Side-chain swaps in an antibody Fv modelled against endoribonuclease YbeY

The target is endoribonuclease YbeY from an Actinomycetes bacterium: MTVELVNRSGALIPENEIVSLIDFGIGYMELNPECEISMSFVDVQEMEELHIKWMQEDGPTDVLSFPMDMPEKKGDVVTLGDIVISPAVAAKQALDAGHSTEHEMYILVTHGLLHILGYDHADKDEEKIMFALQEKIVEEWKNK

The starting design is an antibody Fv: VH: EVQLQESGTELVKPGASVKISCKASGYTLYNDKFHWVKQRPEQGLEWIGYIYLNDGDTKYNEKFKVKATLTADQSSSTAYMQLNSLTSEDSAVYFCKRVEQGGRDRAYWGQGTTLTVSS VL: DIELTQSPSSLSASLGGKVTITCKASQDIKEYLGWYQHKPGKGPRLLIHYADHLQPGIPSRFRGSGSGRDYSFSISNLEGGDIATYYCLQLRNGRTFGGGTKLEIK

Predicted structure:
């Protein structure tokens, strides 16, 4: 209901866990549980096309985030935005980082959610806040 | 604060090689992409290639495939470009551009490195 | 390789006026074209992506259009701050800059 998920990547992804993580993240950030997010998992070629079209960058990337609406008051129901992920890039990053592909996808999903909510890492203070939230959301979701 | 710092100006002889650097600050969690662009006075801009910081994957403008070698050092968040067999045509300002991964693709430009090739 | 032919190479125009710059590709680039402003001592600034999408914070007096091989860029209501060199850049295959257009305002 809050998450529309489409997998066009051809890879196996933990769809139920990802939906659960986004639902958890929405609640953690004190948003109305009926707020909507669209998620797409795409192959490398589709990601490269989206990357050029929307970001003026060629080559693959791990995640693209497209913010839409933000709640103006507590309890508002809005469409928050779209998140697009490449499982192939996530797998490559997971190998480099020394953790599972599933864990990398949890990180990327949460990172995309926080960007949609207006968090950024343009300076050290913003970076500290955003990555602390990212880590906390994933950690608490795993322990629930 | 400085997000992208290039190495300093270089004066070199024809036939030599030079290696210039581009050091990023801010964060280390993503496989950022580093572009190199050549600017000659009165001739405009040319894209040389890019490299991904963590995995080292590259793409080159065919014109520069022999002239330039791109490398990266993940531990120091630094991209490098080596230019070989220098001639007067290589005298230029070389800009690096860092593009963040992770959904926003924010770009940062270095200050430029001036290379002068003269005997 | 995809070539971009940018015209004119230089322009002189009056404050408050309008200029138009064209960029022709050697093959269909599917609107994968950006327009950049470059001032001395700074890196290029992206103004327009995907042929006609204005970057956030760029005034609507900057405008891009075109498709296929033929693209245009215009600046209306010229201001002194618009003195720069302007470049098109294609990303359909590799990255190729146009030759640039130096804009002077008299």
């Amino acid at each position: 209901m809050t998450v529309e998920l489409v997998n066009r990547s051809g890879a196996l992804i933990p769809e139920n866990e990802i939906v659960s993580l986004i639902d958890f993240g929405i609640g953690y950030m004190e948003l109305n549980p009926e707020c909507e997010i669209s998620m797409s998992f795409v192959d490398v070629q589709e990601m490269e096309e989206l990357h050029i079209k929307w970001m003026q960058e060629d080559g693959p990337t791990d995640v693209l985030s497209f913010p839409m609406d933000m709640p103006e008051k507590k309890g508002d129901v809005v469409t928050l935005g779209d998140i697009v992920i490449s499982p192939a890039v996530a797998a490559k990053q997971a190998l480099d980082a020394g953790h599972s592909t599933e864990h990398e996808m949890y990180i990327l999903v949460t990172h995309g959610l926080l960007h949609i909510l207006g968090y950024d890492h343009a300076d050290k203070d913003e970076e500290k806040i955003m990555f602390a939230l990212q880590e906390k959301i994933v950690e608490e979701w795993k322990n629930k | 604060e400085v997000q992208l710092q290039e190495s300093g100006t270089e004066l070199v002889k024809p036939g030599a090689s030079v290696k210039i650097s581009c050091k990023a600050s801010g964060y280390t969690l993503y496989n950022d992409k580093f572009h190199w662009v050549k600017q000659r006075p009165e001739q405009g801009l040319e894209w040389i290639g890019y490299i991904y910081l963590n995995d080292g994957d590259t793409k080159y403008n065919e014109k520069f495939k022999v002239k330039a070698t791109l490398t990266a050092d993940q531990s120091s968040s630094t991209a490098y470009m080596q230019l070989n067999s220098l001639t007067s045509e290589d005298s230029a300002v070389y800009f690096c551009k860092r593009v963040e991964q992770g959904g926003r693709d924010r770009a940062y430009w270095g200050q430029g490195t001036t290379l002068t090739v003269s005997s | 390789d995809i070539e971009l032919t940018q015209s004119p190479s230089s322009l002189s125009a009056s404050l408050g006026g309008k200029v138009t710059i064209t960029c022709k590709a050697s093959q269909d680039i599917k609107e994968y074209l950006g327009w950049y402003q470059h001032k001395p001592g700074k890196g290029p600034r992206l103004l327009i992506h995907y042929a006609d999408h204005l970057q956030p914070g760029i005034p609507s007096r900057f405008r891009g259009s075109g498709s296929g091989r033929d693209y245009s860029f215009s600046i209306s209501n010229l201001e002194g701050g618009d003195i720069a060199t302007y470049y098109c850049l294609q990303l359909r295959n590799g990255r190729t800059f146009g030759g640039g257009t130096k804009l002077e305002i008299k």

All structures here are models, and every binding outcome is predicted from them rather than measured. Numbering is sequential along each chain, and residues with no chain label belong to the target.

At the start, heavy-chain CDR-H3 lies against the V63–S65 strand and the histidines H111 and H115. Basic side chains from both antibody chains meet the acidic loop residues E57 and D58. Heavy-chain D55 and D57 pair with K92, while the light chain covers I52 to Q56.

1. Heavy-chain K59H and G103W together underperform the start by a wide margin in silico. The CDR-H2 histidine gives up the salt bridge to D58. In CDR-H3, tryptophan rests against S65, P67 and H115, but glycine's backbone hydrogen bonds to V63 and S65 disappear, as do those from heavy-chain G102 to H111 and H115. The bulky ring probably displaces the loop, though either swap may contribute.

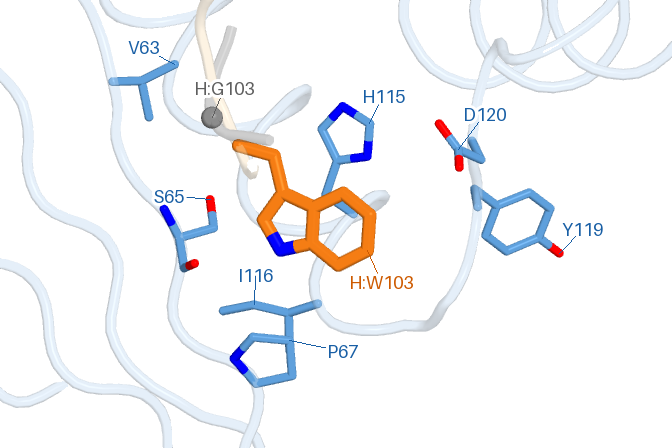
Heavy-chain G103W near V63, S65, P67 and H115, with the old side chain gray, the new one orange and target residues blue. Dashes in these pictures mark polar contacts in a single prediction; the description keeps to bonds found in a majority of the models.

2. The candidate with heavy-chain Y27F, E100D, G103P and R104F is inferior by the score. Proline, lacking an amide hydrogen, retains a backbone bond to S65 but not V63. Heavy-chain F104 trades the D120 salt bridge for nonpolar contact with P67, and heavy-chain G102 again loses both histidines. These losses plausibly outweigh heavy-chain F27 reaching F131 and the shorter acid easing repulsion from D120.

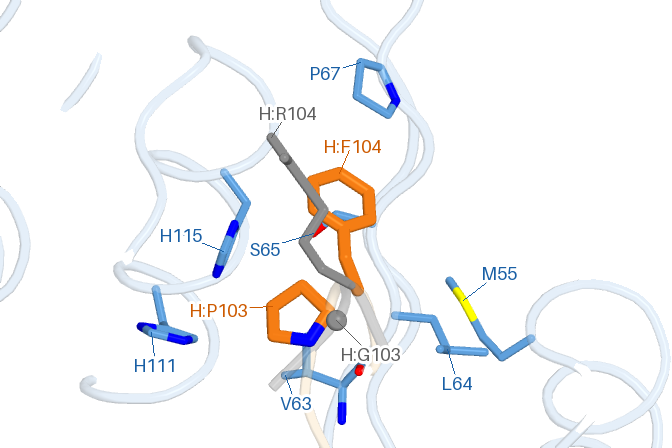
Heavy-chain G103P and R104F beside V63, S65, P67, H111 and H115.

3. Heavy-chain N54L, in CDR-H2, is computed to be unfavorable. Asparagine has no lasting partner, whereas leucine lies against D96. A hydrocarbon beside a carboxylate may be a poor match, but with heavy-chain Q3 and Y27 also gaining contacts, the decline is not clearly explained.

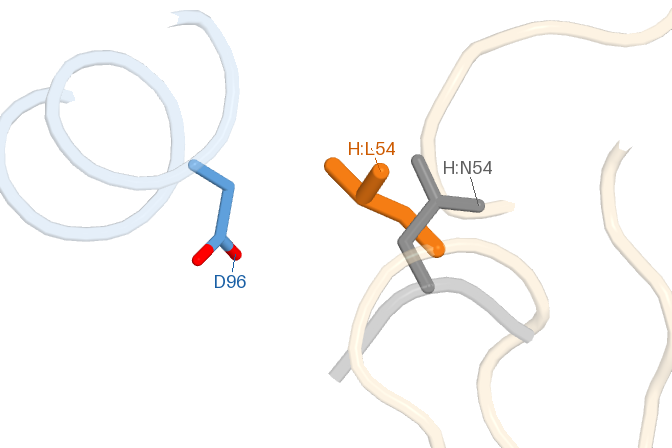
Heavy-chain N54L beside D96.

4. With heavy-chain N31L and G102E, the modelled interface is essentially unchanged in quality. Leucine gives an idle CDR-H1 position contact with T61. Glutamate hydrogen-bonds to H111, H115 and H121, but glycine's backbone bonds to D62 and H111 go, and heavy-chain R104 leaves H115. Gains and losses seem to cancel, and the start is retained.

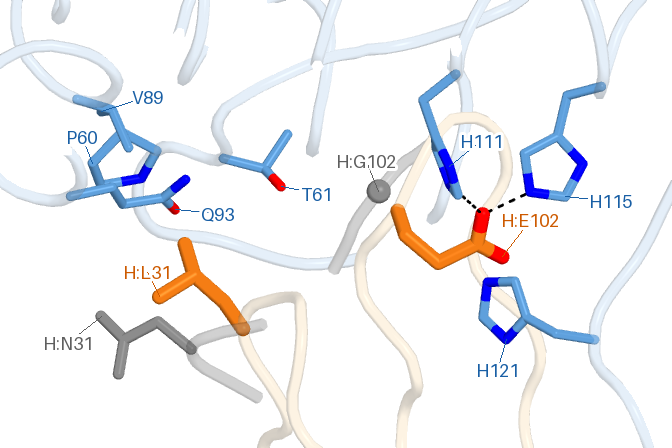
Heavy-chain G102E and N31L with T61, H111, H115 and H121.

5. Combining heavy-chain N54L with light-chain R95N gives an expected stronger binder, now the best design so far. Leucine touches Q93 as well as D96. In CDR-L3, arginine's salt bridges to E57 and D58 and its bond to the Q56 backbone give way to a hydrogen bond with D58, and light-chain L91 reaches I52. Since the leucine alone is unfavorable, the asparagine appears to make the difference, perhaps by relieving crowding among positive charges.

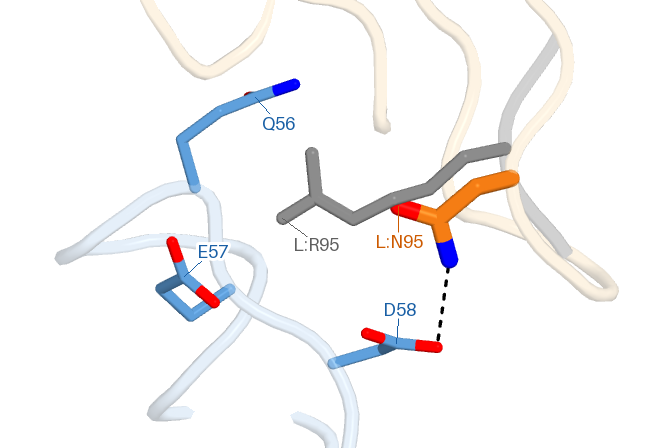
Light-chain R95N beside Q56, E57 and D58.

6. Heavy-chain Y30K, in CDR-H1, outperforms the best design so far in silico and is carried forward. Tyrosine sits against I107 and H111, while lysine only grazes D96. Heavy-chain Y27 now reaches H121, and heavy-chain N31 bonds to Q93. The benefit may come from this resettling of the loop, or from a positive charge near an acidic surface.

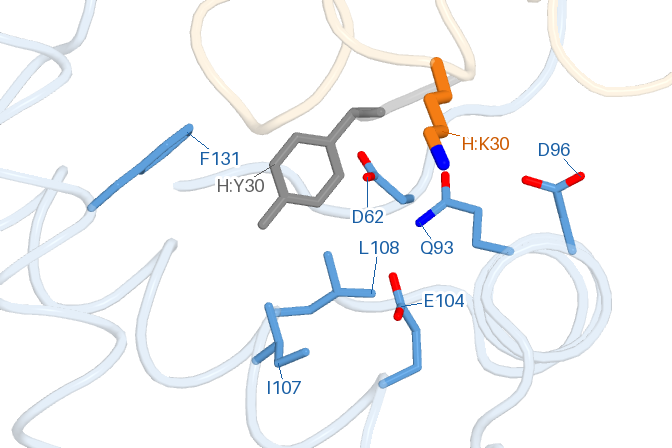
Heavy-chain Y30K with Q93, D96, E104 and I107.

7. The modelled interface deteriorates with heavy-chain K97L and G103L, both in CDR-H3. The first removes a salt bridge to E57. The second keeps the V63 backbone bond and adds contact with H111 and H115, yet the CDR-H1 contacts just gained are lost. Leaving E57 without this countercharge is a likely cost, although the swaps cannot be separated.

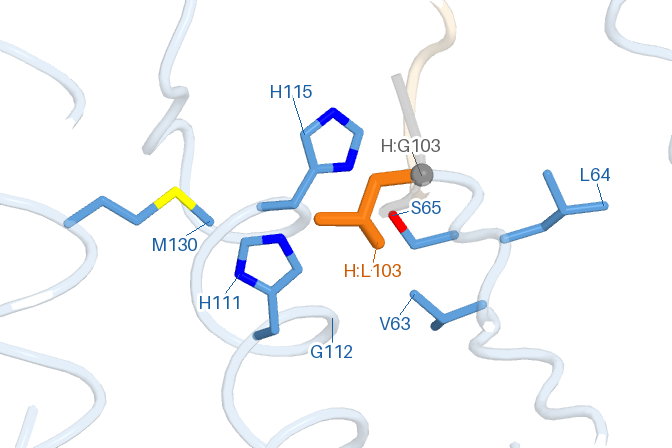
Heavy-chain G103L among V63, S65, H111 and H115.

8. Heavy-chain N31T, K33Q, L54F and Q101S are jointly superior by the score and become the best design so far. Threonine preserves the Q93 hydrogen bond, glutamine keeps the bond to the D58 backbone while dropping the E57 salt bridge, and phenylalanine covers K92, Q93 and D96 as leucine does. Serine relinquishes the bond to T61, which heavy-chain D105 takes up, and heavy-chain G103 regains S65. A better-seated CDR-H3 could explain the gain, but no single swap can claim it.

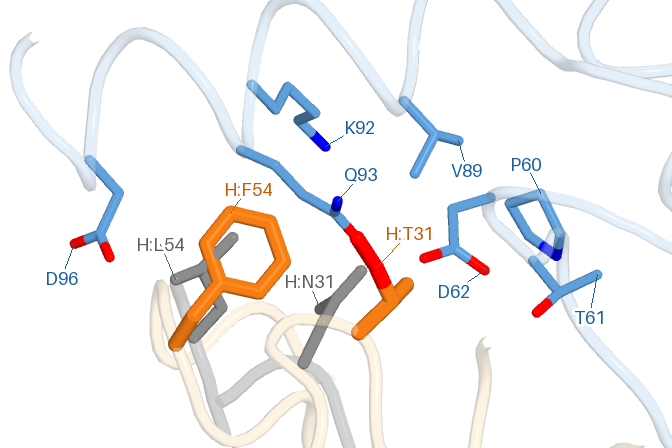
Heavy-chain L54F and N31T near T61, K92, Q93 and D96.

9. Heavy-chain F54R and D55G with light-chain G34Q and Y50F yield an expected much weaker binder. No reliable arrangement of the complex emerges, so the new contacts are unknown. The swaps remove a ring and a salt bridge at K92, which arginine might repel, and alter the light chain beside K53 and Q56.

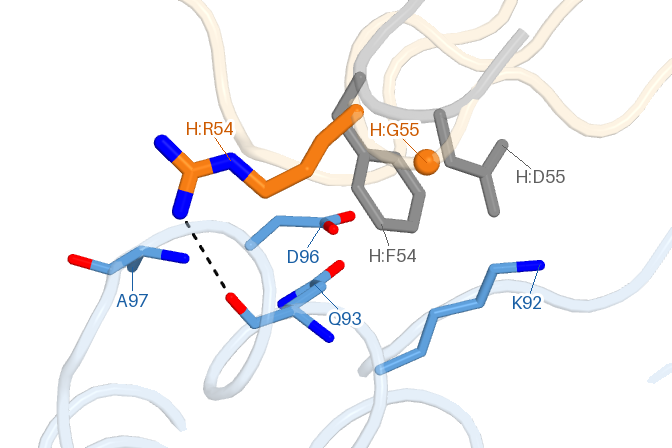
Heavy-chain F54R and D55G with K92, Q93, D96 and A97.

10. The set of heavy-chain T31M, F54S, G103P and D105A is computed to be highly unfavorable. Methionine touches D62, V89 and Q93 without threonine's hydrogen bond, and serine abandons most of phenylalanine's surface. Proline loses the backbone pairing with V63 and S65, alanine cannot bond to H51 or T61, and heavy-chain G102 releases both histidines. Nonpolar contact seems a poor substitute for this network.

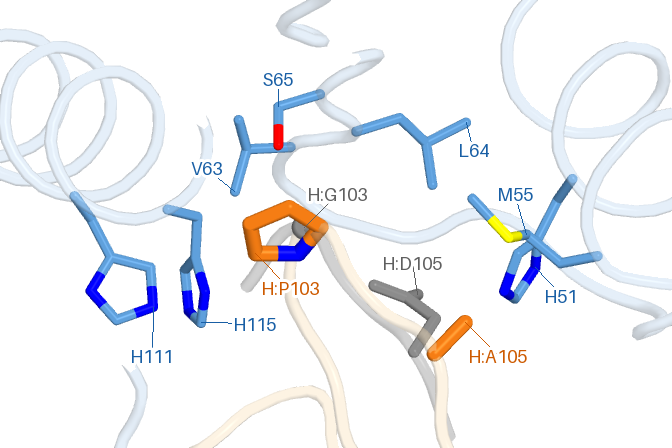
Heavy-chain G103P and D105A with H51, M55, V63, S65, H111 and H115.

11. Heavy-chain D57L paired with light-chain Y32G underperforms in silico. Leucine forfeits a salt bridge to K92, and glycine strips from CDR-L1 the ring covering I52. Light-chain Y50 moves onto I52 and light-chain R92 pairs with E49, apparently without making up the loss.

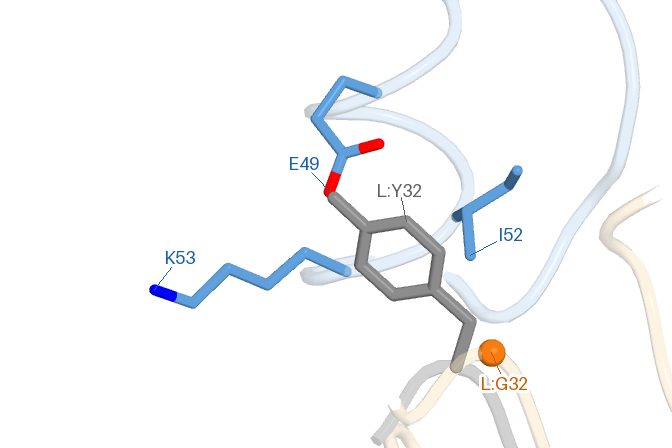
Light-chain Y32G near E49, I52 and K53.

12. Light-chain Y50D, in CDR-L2, is inferior by the score. Aspartate stays against K53 and adds a salt bridge, while heavy-chain Y52 and D105 lose close contact with P60 and T61, respectively. An ion pair that must compete with water may be worth less here than a ring along lysine's hydrocarbon stem.

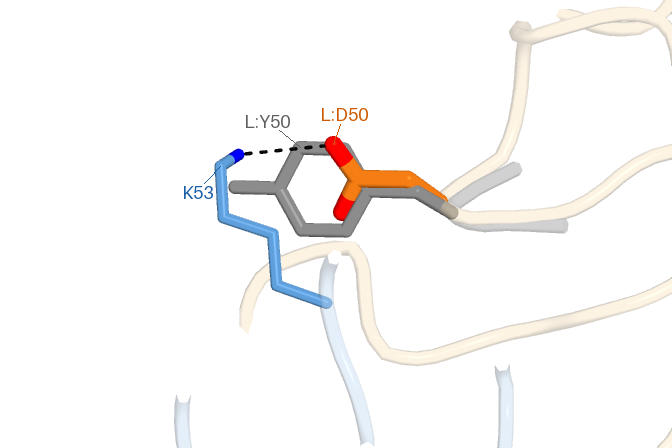
Light-chain Y50D beside K53.

13. Under heavy-chain Y27A, Y50V, F54N and R106V, the modelled interface deteriorates sharply. The Fv cannot be placed with confidence. The swaps remove rings from the H121/E127/F131 patch, from D58 and G59, and from the K92–D96 helix, along with a D120 salt bridge, presumably too many supports at once.

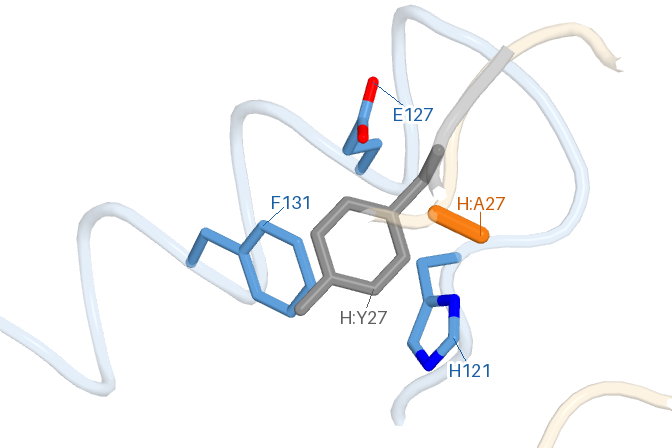
Heavy-chain Y27A with H121, E127 and F131.

14. Heavy-chain Y27F and Y50W give an expected weaker binder. Phenylalanine keeps tyrosine's partners H121, E127 and F131, while tryptophan retains D58 and G59 and adds a hydrogen bond to D58. These contacts do not account for the decline.

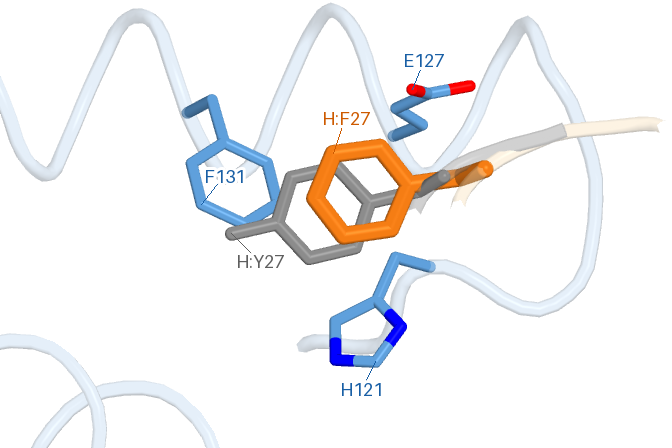
Heavy-chain Y27F with H121, E127 and F131.

15. Heavy-chain K30Y and R104G are computed to be unfavorable. Lysine, by now salt-bridged to E104, yields to a ring against L108, H111 and F131. Glycine loses arginine's hold on H115 and D120, and neighboring heavy-chain G103 releases S65. Both swaps may cost something, since tyrosine also trails lysine in candidate 6.

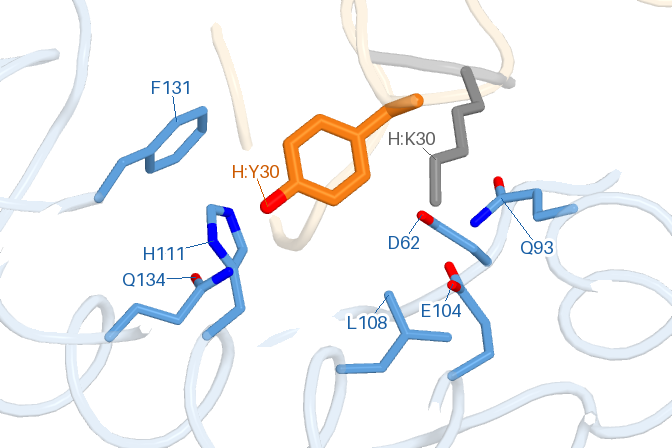
Heavy-chain K30Y with Q93, E104, L108, H111 and F131.

The best design overall is candidate 8, predicted to be far superior to the start. It carries heavy-chain Y30K, N31T, K33Q, N54F and Q101S, and light-chain R95N: VH: EVQLQESGTELVKPGASVKISCKASGYTLKTDQFHWVKQRPEQGLEWIGYIYLFDGDTKYNEKFKVKATLTADQSSSTAYMQLNSLTSEDSAVYFCKRVESGGRDRAYWGQGTTLTVSS VL: DIELTQSPSSLSASLGGKVTITCKASQDIKEYLGWYQHKPGKGPRLLIHYADHLQPGIPSRFRGSGSGRDYSFSISNLEGGDIATYYCLQLRNGNTFGGGTKLEIK

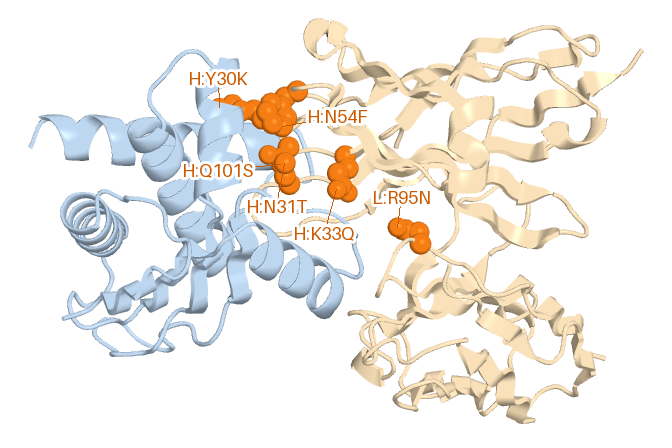
The final complex, with the target pale blue, the binder pale orange and side chains that differ from the start as orange spheres.

For this target, the predictions favor a CDR-H3 that binds through its backbone, with heavy-chain G103 pairing with V63 and S65 and heavy-chain G102 reaching D62, H111 and H115. Glutamate appears tolerated at heavy-chain 102, but every candidate enlarging heavy-chain 103 does worse, always alongside other swaps. The favored design matches charges: heavy-chain R104 and R106 at D120, K97 at E57, K59 at D58, K30 at E104, and D55 and D57 at K92. Heavy-chain D105 supplies hydrogen bonds to H51 and T61, while neutral polar side chains suffice at heavy-chain 31 and 33 and light-chain 95. Aromatic rings at heavy-chain 27, 50 and 54 and light-chain 32 and 50 cover the surrounding surface. The predictions argue against shrinking these rings, trading the anchoring charges for nonpolar groups, or assuming that an extra contact or salt bridge must help.